# Shaping a minibinder for a Streptomyces endopeptidase inhibitor

A lysine, flanked by an aspartate and a cysteine, stands out in a loop of our target, a cysteine/serine endopeptidase inhibitor from Streptomyces xanthochromogenes. All structures and binding effects described here are computed, and none is measured.

Target sequence: MRLARWSGVLTAAVVGLAFGSGTAHADIPIGQPMSGKATYYNDKGYGACGTLIDASSQDLVAVSPAWWTTANPNNDPLCKGISIQVTYQGKTIRIPVRDKCLSCDSTHIDLSQTAFRKFAPLDVGVINGITWKFVK

Starting binder, 85 residues: DEELKEIVEEIAEEAVEEVEEELPDEDDIEFFARVQVPNDKPNKIYIDIYRVEDGQFYLAEEYEGDIDLPDDPPENFRMSMPYTR

This is the structural model for those sequences.
Amino acid sequence: MRLARWSGVLTAAVVGLAFGSGTAHADIPIGQPMSGKATYYNDKGYGACGTLIDASSQDLVAVSPAWWTTANPNNDPLCKGISIQVTYQGKTIRIPVRDKCLSCDSTHIDLSQTAFRKFAPLDVGVINGITWKFVK
Amino acid sequence: DEELKEIVEEIAEEAVEEVEEELPDEDDIEFFARVQVPNDKPNKIYIDIYRVEDGQFYLAEEYEGDIDLPDDPPENFRMSMPYTR
């Protein structure tokens, strides 16, 4: 087993501090459909919105860093009544945004296990071809 | 599973120490690390480090790196690690 040394592979420069510096940051596009993939997770703890979550038992979603705009994620606009509406194979579910998915590109969503299970068995792992949009 | 947790904990501790070294000495500083090893990118690791002030999280640093695992994780692995200096 090989560990990636922190100092050797990290952009220690202000990449994290320059978060949102003219890259993929946009106003939250309420009502605009996007196509992407869904994965799932089962974490328990504080989500990026500063509330305790349990992704194994609560419907919630983590979305890409591209949509987060504030240094204090607890007060990010995403945490103030924003949900997503996800459609897959004719089934549509509304799911509150509660977390940040560090690994997700802008159209990739990371669903709680309970939310993912409403679309596919967990052993599927990844659902391609979902459509989703931000909603209030 | 337990082996992945130990590897991730070690990496997160090193990341928090690096952030702590860049801060002025203070009596207590709380940190909070969010670590992700995605199952659809299994050799990648992502770390956000937050400073905690008055019950609010402030992003102090973000890291993306490579990690060499013995097996692909069955789901997106995530872990939250509180720290107090």

That lysine is the target's K100. Substitutions are always in the binder, and each mutant is built on and compared with the best design so far, called the incumbent.

## 1. A15E

Binder A15, in the first helix, makes no steady target contact. Does A15E strengthen or weaken the complex?

Prediction: It weakens it, and the starting design stays.

The mutant has no reliable pose. The contacts do not explain why.

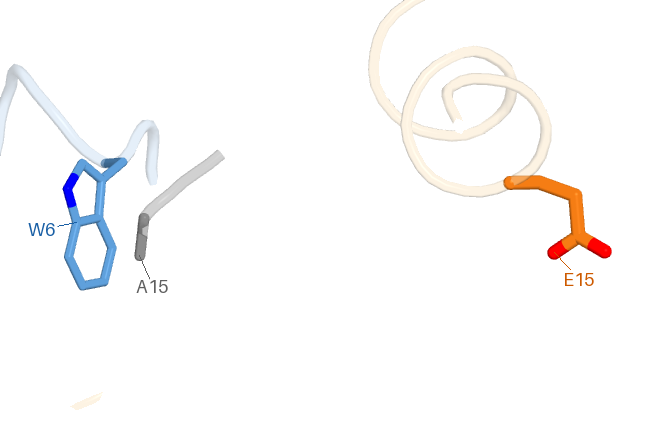
A15E, overlaid on the earlier pose near target W6, with the old side chain gray, the new one orange and target residues blue. Only one of the repeated predictions is pictured each time, with dashes for its possible hydrogen bonds; only those that persist from model to model count as bonds in the text.

## 2. Y58M

Binder Y58, on strand 3, rests against target N72. What is the expected binding outcome of Y58M?

Prediction: Probably diminished binding, so Y58 stays.

M58 still touches N72, but the pose shifts. A flat ring may seat against the asparagine better than a flexible chain does.

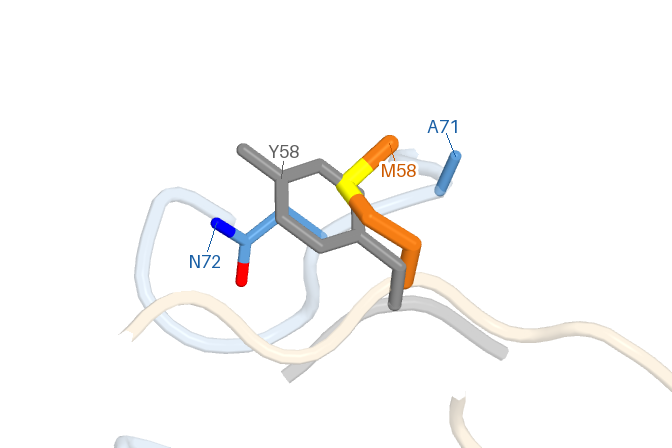
Y58M with target A71 and N72.

## 3. R78F

Binder R78, on strand 4, packs against target Y41, D43 and D110, forms salt bridges with D99 and D110, and hydrogen-bonds to the K100 backbone. Is R78F tolerated without loss of affinity?

Prediction: Yes, and affinity even improves. This mutant becomes the incumbent.

The pose shifts, and F78 keeps only the packing on Y41 and D43. A ring beside Y41 apparently outweighs the salt bridges, perhaps because burying charged groups means stripping away their water.

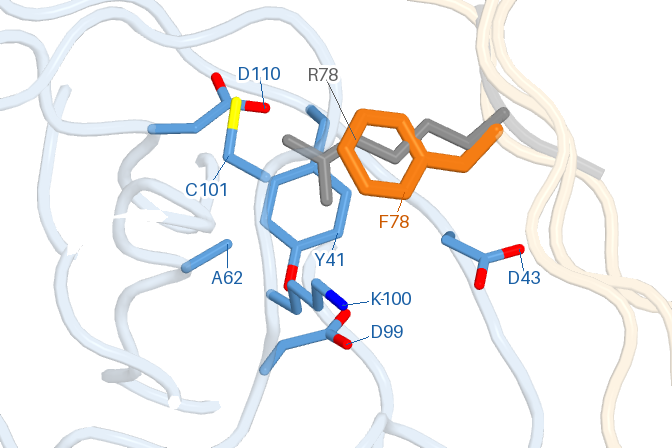
R78F with target Y41, D43, D99, K100 and D110.

## 4. F78Y

Binder F78 now lies against target Y41 and D43. In what direction, if any, would F78Y move binding?

Prediction: Upward, and Y78 is carried forward.

Tyrosine retains the packing and adds a hydrogen bond to target D110, although binder E62 loses its salt bridge to K100. The hydroxyl likely gives D110 a polar partner again without sacrificing the ring.

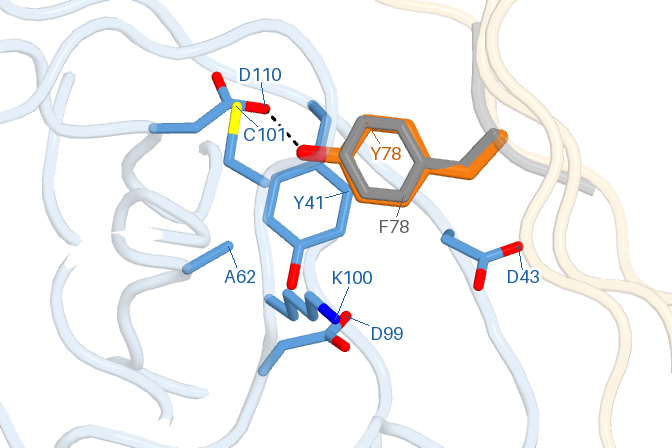
F78Y with target Y41, D43 and D110.

## 5. R34W and Y63V

Binder R34, on strand 1, forms salt bridges with target D43 and D99 and hydrogen-bonds to the Y46 backbone. Binder Y63, on strand 3, has no steady contact in the incumbent. Do R34W and Y63V strengthen or weaken the complex?

Prediction: They weaken it greatly, and neither is kept.

No dependable pose emerges. Placing a bulky, neutral ring between the aspartates is the likelier cause, but neither substitution is tested alone.

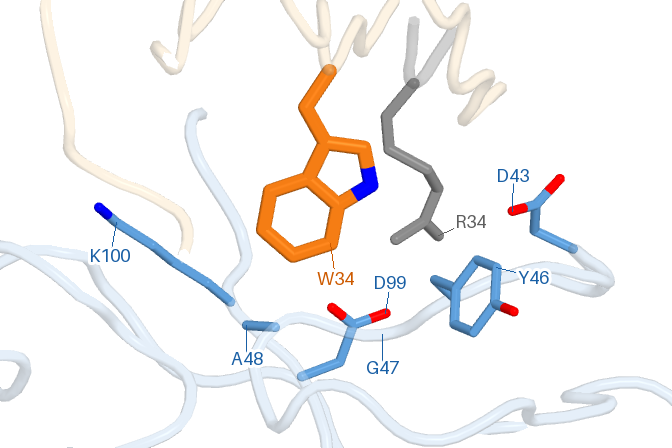
R34W with target D43, Y46 and D99.

## 6. E10V

Binder E10, in the first helix, just grazes target L3. What is the expected binding outcome of E10V?

Prediction: Probably unchanged binding, so the incumbent stays.

The pose shifts and V10 finds no steady partner. So faint a contact presumably contributes little.

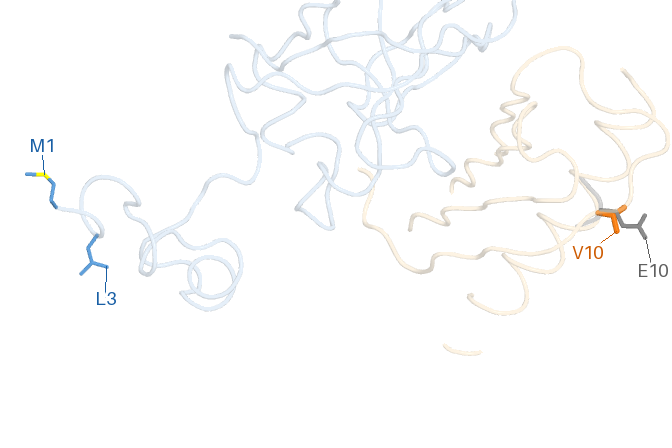
E10V with target M1 and L3.

## 7. E64K and P82K

Neither binder E64, on strand 3, nor P82, on strand 4, steadily touches the target. Are E64K and P82K tolerated without loss of affinity?

Prediction: Yes, and affinity improves. Both are carried forward.

K64 brushes target V9 and T11, K82 has no steady partner, and binder E14 gains a hydrogen bond to target W6. The lysines might help by offsetting the binder's strong negative charge, but the contacts offer little explanation and neither can be credited alone.

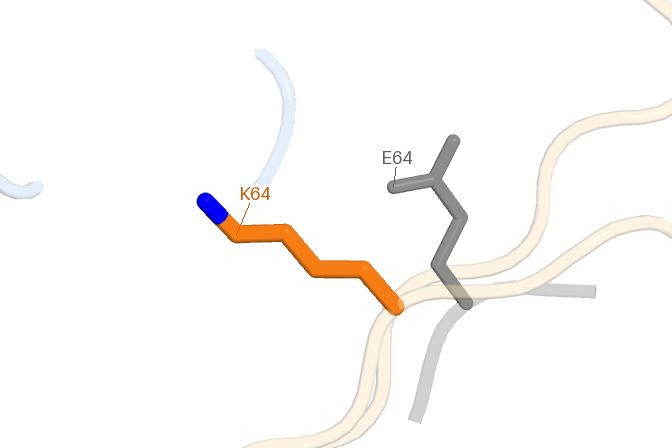
E64K, with no target residue close enough to draw.

## 8. F32Y and Q36R

On strand 1, binder F32 lightly touches target Y46. Binder Q36 hydrogen-bonds to the backbone of target K100 and L102 and packs against C101 and L102. In what direction would F32Y and Q36R move binding?

Prediction: Sharply downward, and both are dropped.

Y32 packs on Y46 and bonds to its backbone, but R36 only skims target Y41 and L102. Binder S80 gains a hydrogen bond, while E14, E75 and N76 give some up. Losing glutamine's hold on the backbone plausibly outweighs the gains, though the substitutions are not separated.

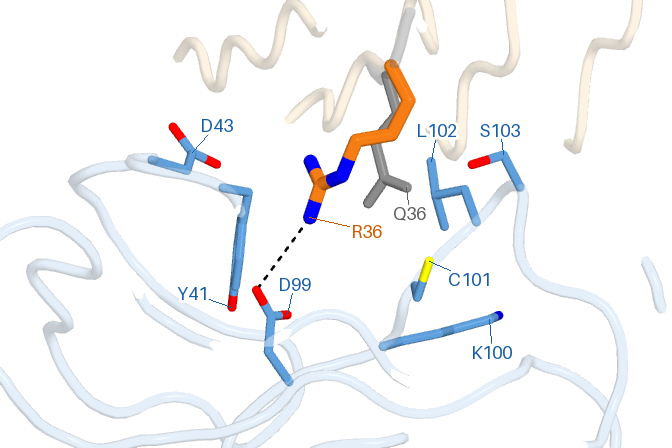
Q36R with target Y41, K100, C101 and L102.

## 9. I7E, Y63F and E75Q

In the incumbent, binder I7 in the first helix packs on target A4, and Y63 on target L10. Binder E75, in a loop, lies against target Y40 and N42 and hydrogen-bonds to N42 and Q113. Do I7E, Y63F and E75Q strengthen or weaken the complex?

Prediction: They strengthen it, giving a new incumbent.

E7 grazes target M1 and R2, F63 has no steady contact, and Q75 keeps only the packing. The helix loses its contacts with target W6. Binder N76 now pairs backbone to backbone with Y40, replacing an earlier bond there, and packs on D110. A better-seated loop could explain the gain, which belongs to the set as a whole.

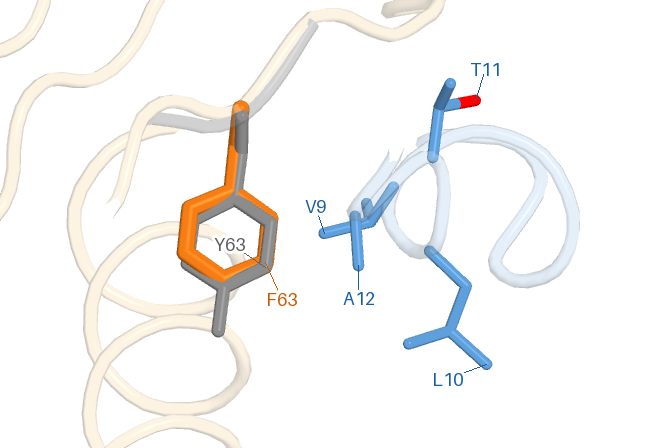
Y63F with target V9, L10, T11 and A12.

## 10. Q36K, E61K and Y78F

Binder Q36 holds the target's K100–L102 backbone, E61 on strand 3 has no steady partner, and Y78 bonds to target D110. What is the expected binding outcome of Q36K, E61K and Y78F?

Prediction: Probably much diminished binding, so none is kept.

The pose shifts. K36 turns to target S103 and forms a salt bridge with D110, F78 keeps its packing but loses the bond, and K61 makes no steady contact. Removing the hydroxyl reverses mutant 4's gain, and the lost backbone bonds may add to the cost.

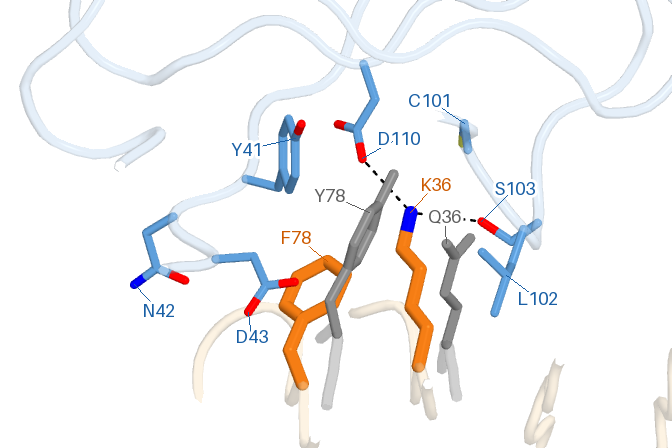
Y78F and Q36K with target Y41, D43, L102, S103 and D110.

## 11. D66Y

Binder D66, on strand 3, has no steady target contact. Is D66Y tolerated without loss of affinity?

Prediction: Yes, with affinity about unchanged. The incumbent stays.

Y66 forms a backbone-to-backbone hydrogen bond with target R2. That bond does not use the ring, and it seems to add little.

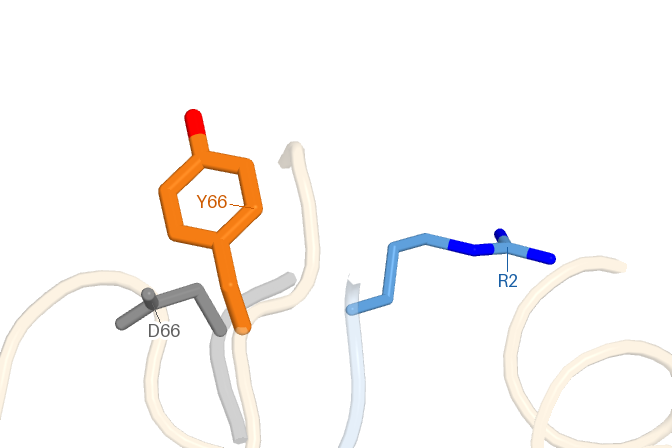
D66Y with target R2, the old binder overlaid on the new pose.

## 12. Q36K

Binder Q36 lies along target C101 and L102, bonding to the backbone of K100 and L102. In what direction would Q36K alone move binding?

Prediction: Downward, so Q36 stays.

K36 packs on target L102 and S103, bonds to S103 and forms a salt bridge with D110, but the backbone bonds disappear. Binder Q56 and N76 also lose bonds, while E62 regains K100. Glutamine's amide both donates and accepts hydrogen bonds, whereas lysine and arginine side chains only donate, which may explain why neither reproduces its fit.

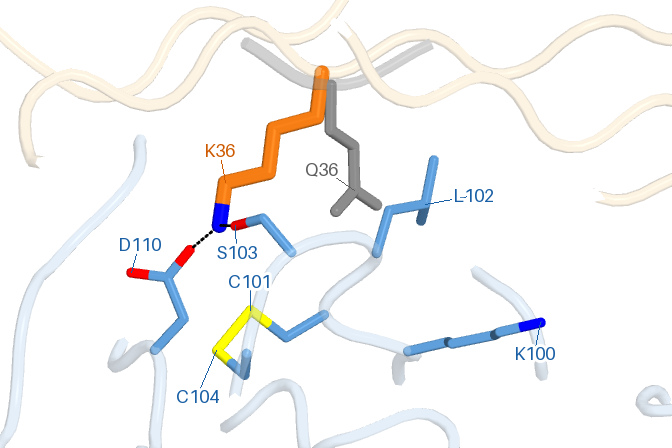
Q36K with target K100, C101, L102, S103 and D110.

## 13. Q56L

Binder Q56, on strand 3, hydrogen-bonds to target N72 and N75. Does Q56L strengthen or weaken the complex?

Prediction: It weakens it, and Q56 stays.

L56 packs on target N74 instead, and binder Q36 loses contact with C101. This asparagine-rich loop seems to prefer a side chain that can hydrogen-bond.

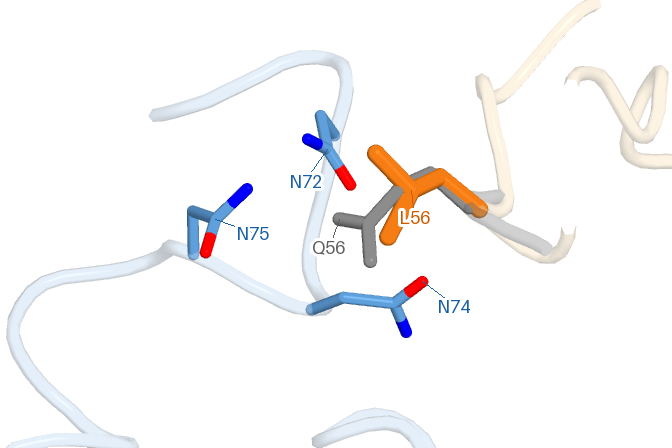
Q56L with target N72, N74 and N75.

## 14. Y58F, E61K and Y78F

Binder Y58 rests on target N72, E61 has no steady partner, and Y78 bonds to target D110. What is the expected binding outcome of Y58F, E61K and Y78F?

Prediction: Probably diminished binding, and the incumbent stays.

Both phenylalanines keep their packing, and K61 touches target A12. The bond from position 78 to D110 is gone, and binder Q36 drifts from K100 and C101 toward S103. The missing hydroxyl at 78 is a likely contributor, given mutant 4.

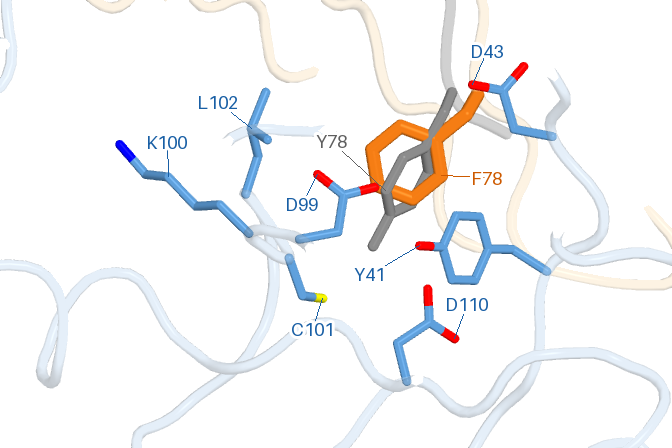
Y78F with target Y41, D43 and D110.

## 15. Q36K, R51L and Y78F

Binder Q36 and Y78 bond to the target's K100–L102 backbone and D110 respectively, while R51, on strand 2, has no steady contact. Are Q36K, R51L and Y78F tolerated without loss of affinity?

Prediction: No, much affinity is lost, and all are dropped.

K36 again engages target S103 and D110, F78 only packs, and L51 finds no steady partner. The pose shifts, and strand 3 loses contacts with target A71, P73 and N75. As in mutant 10, the costs at 36 and 78 probably compound.

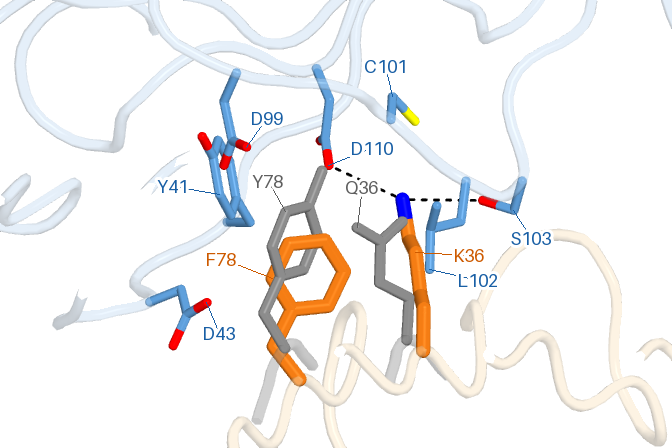
Y78F and Q36K with target Y41, D43, S103 and D110.

## 16. Q36K, E62K and D66N

Binder Q36 holds the target's K100–L102 backbone, E62 on strand 3 just reaches K100, and D66 has no steady partner. In what direction would Q36K, E62K and D66N move binding?

Prediction: Steeply downward, and the incumbent stays.

The mutant settles into no reliable pose. Q36K is already unfavorable alone, and K62 may add repulsion from target K100, though that is not tested separately.

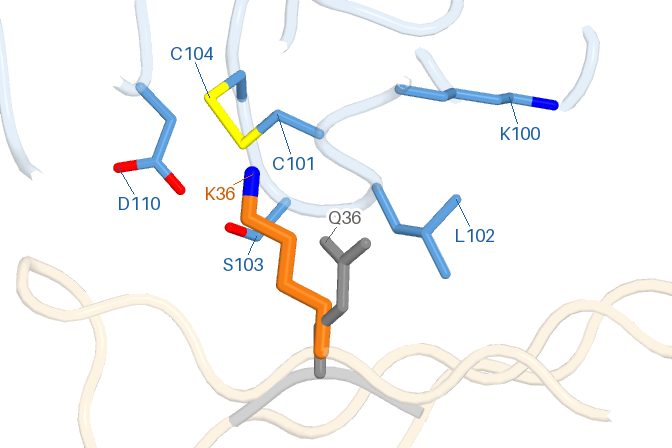
Q36K, overlaid on the earlier pose, with target K100, C101, L102, S103 and D110.

## What the predictions favor

The best design is mutant 9, which carries I7E, Y63F, E64K, E75Q, R78Y and P82K. It has a confidently modelled interface and is predicted to bind far better than the start.

Final sequence: DEELKEEVEEIAEEAVEEVEEELPDEDDIEFFARVQVPNDKPNKIYIDIYRVEDGQFYLAEEFKGDIDLPDDPPQNFYMSMKYTR

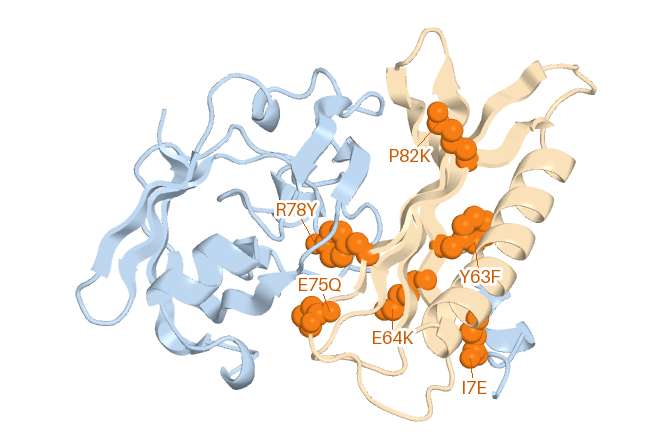
The final complex, with the target pale blue, the binder pale orange and side chains that differ from the start as orange spheres.

The predictions favor tyrosine at binder position 78, its ring against target Y41 and D43 and its hydroxyl on D110. They favor glutamine at 36 for the target's K100–L102 backbone, glutamine at 56 for N72 and N75, and tyrosine over methionine at 58. Arginine at 34, between target D43 and D99, also appears worth keeping, though it is changed only alongside another residue.

Positions never varied complete the modelled interface. Binder D40 and D48 pair with target K37 and K100, and binder Y46, Y50 and F57 supply aromatic packing. Binder L59 bonds to the target's A71 backbone, and N76 to T39, Y40 and D110.

The predictions argue against lysine and probably arginine at 36, leucine at 56, glutamate at 15 and removing the hydroxyl at 78. Trading well-placed hydrogen bonds for a salt bridge is not expected to pay here, as Q36K illustrates. Across the site, the modelled preference is for rings against the target's tyrosines and neutral hydrogen-bonding groups for D110, the asparagines and the exposed backbone.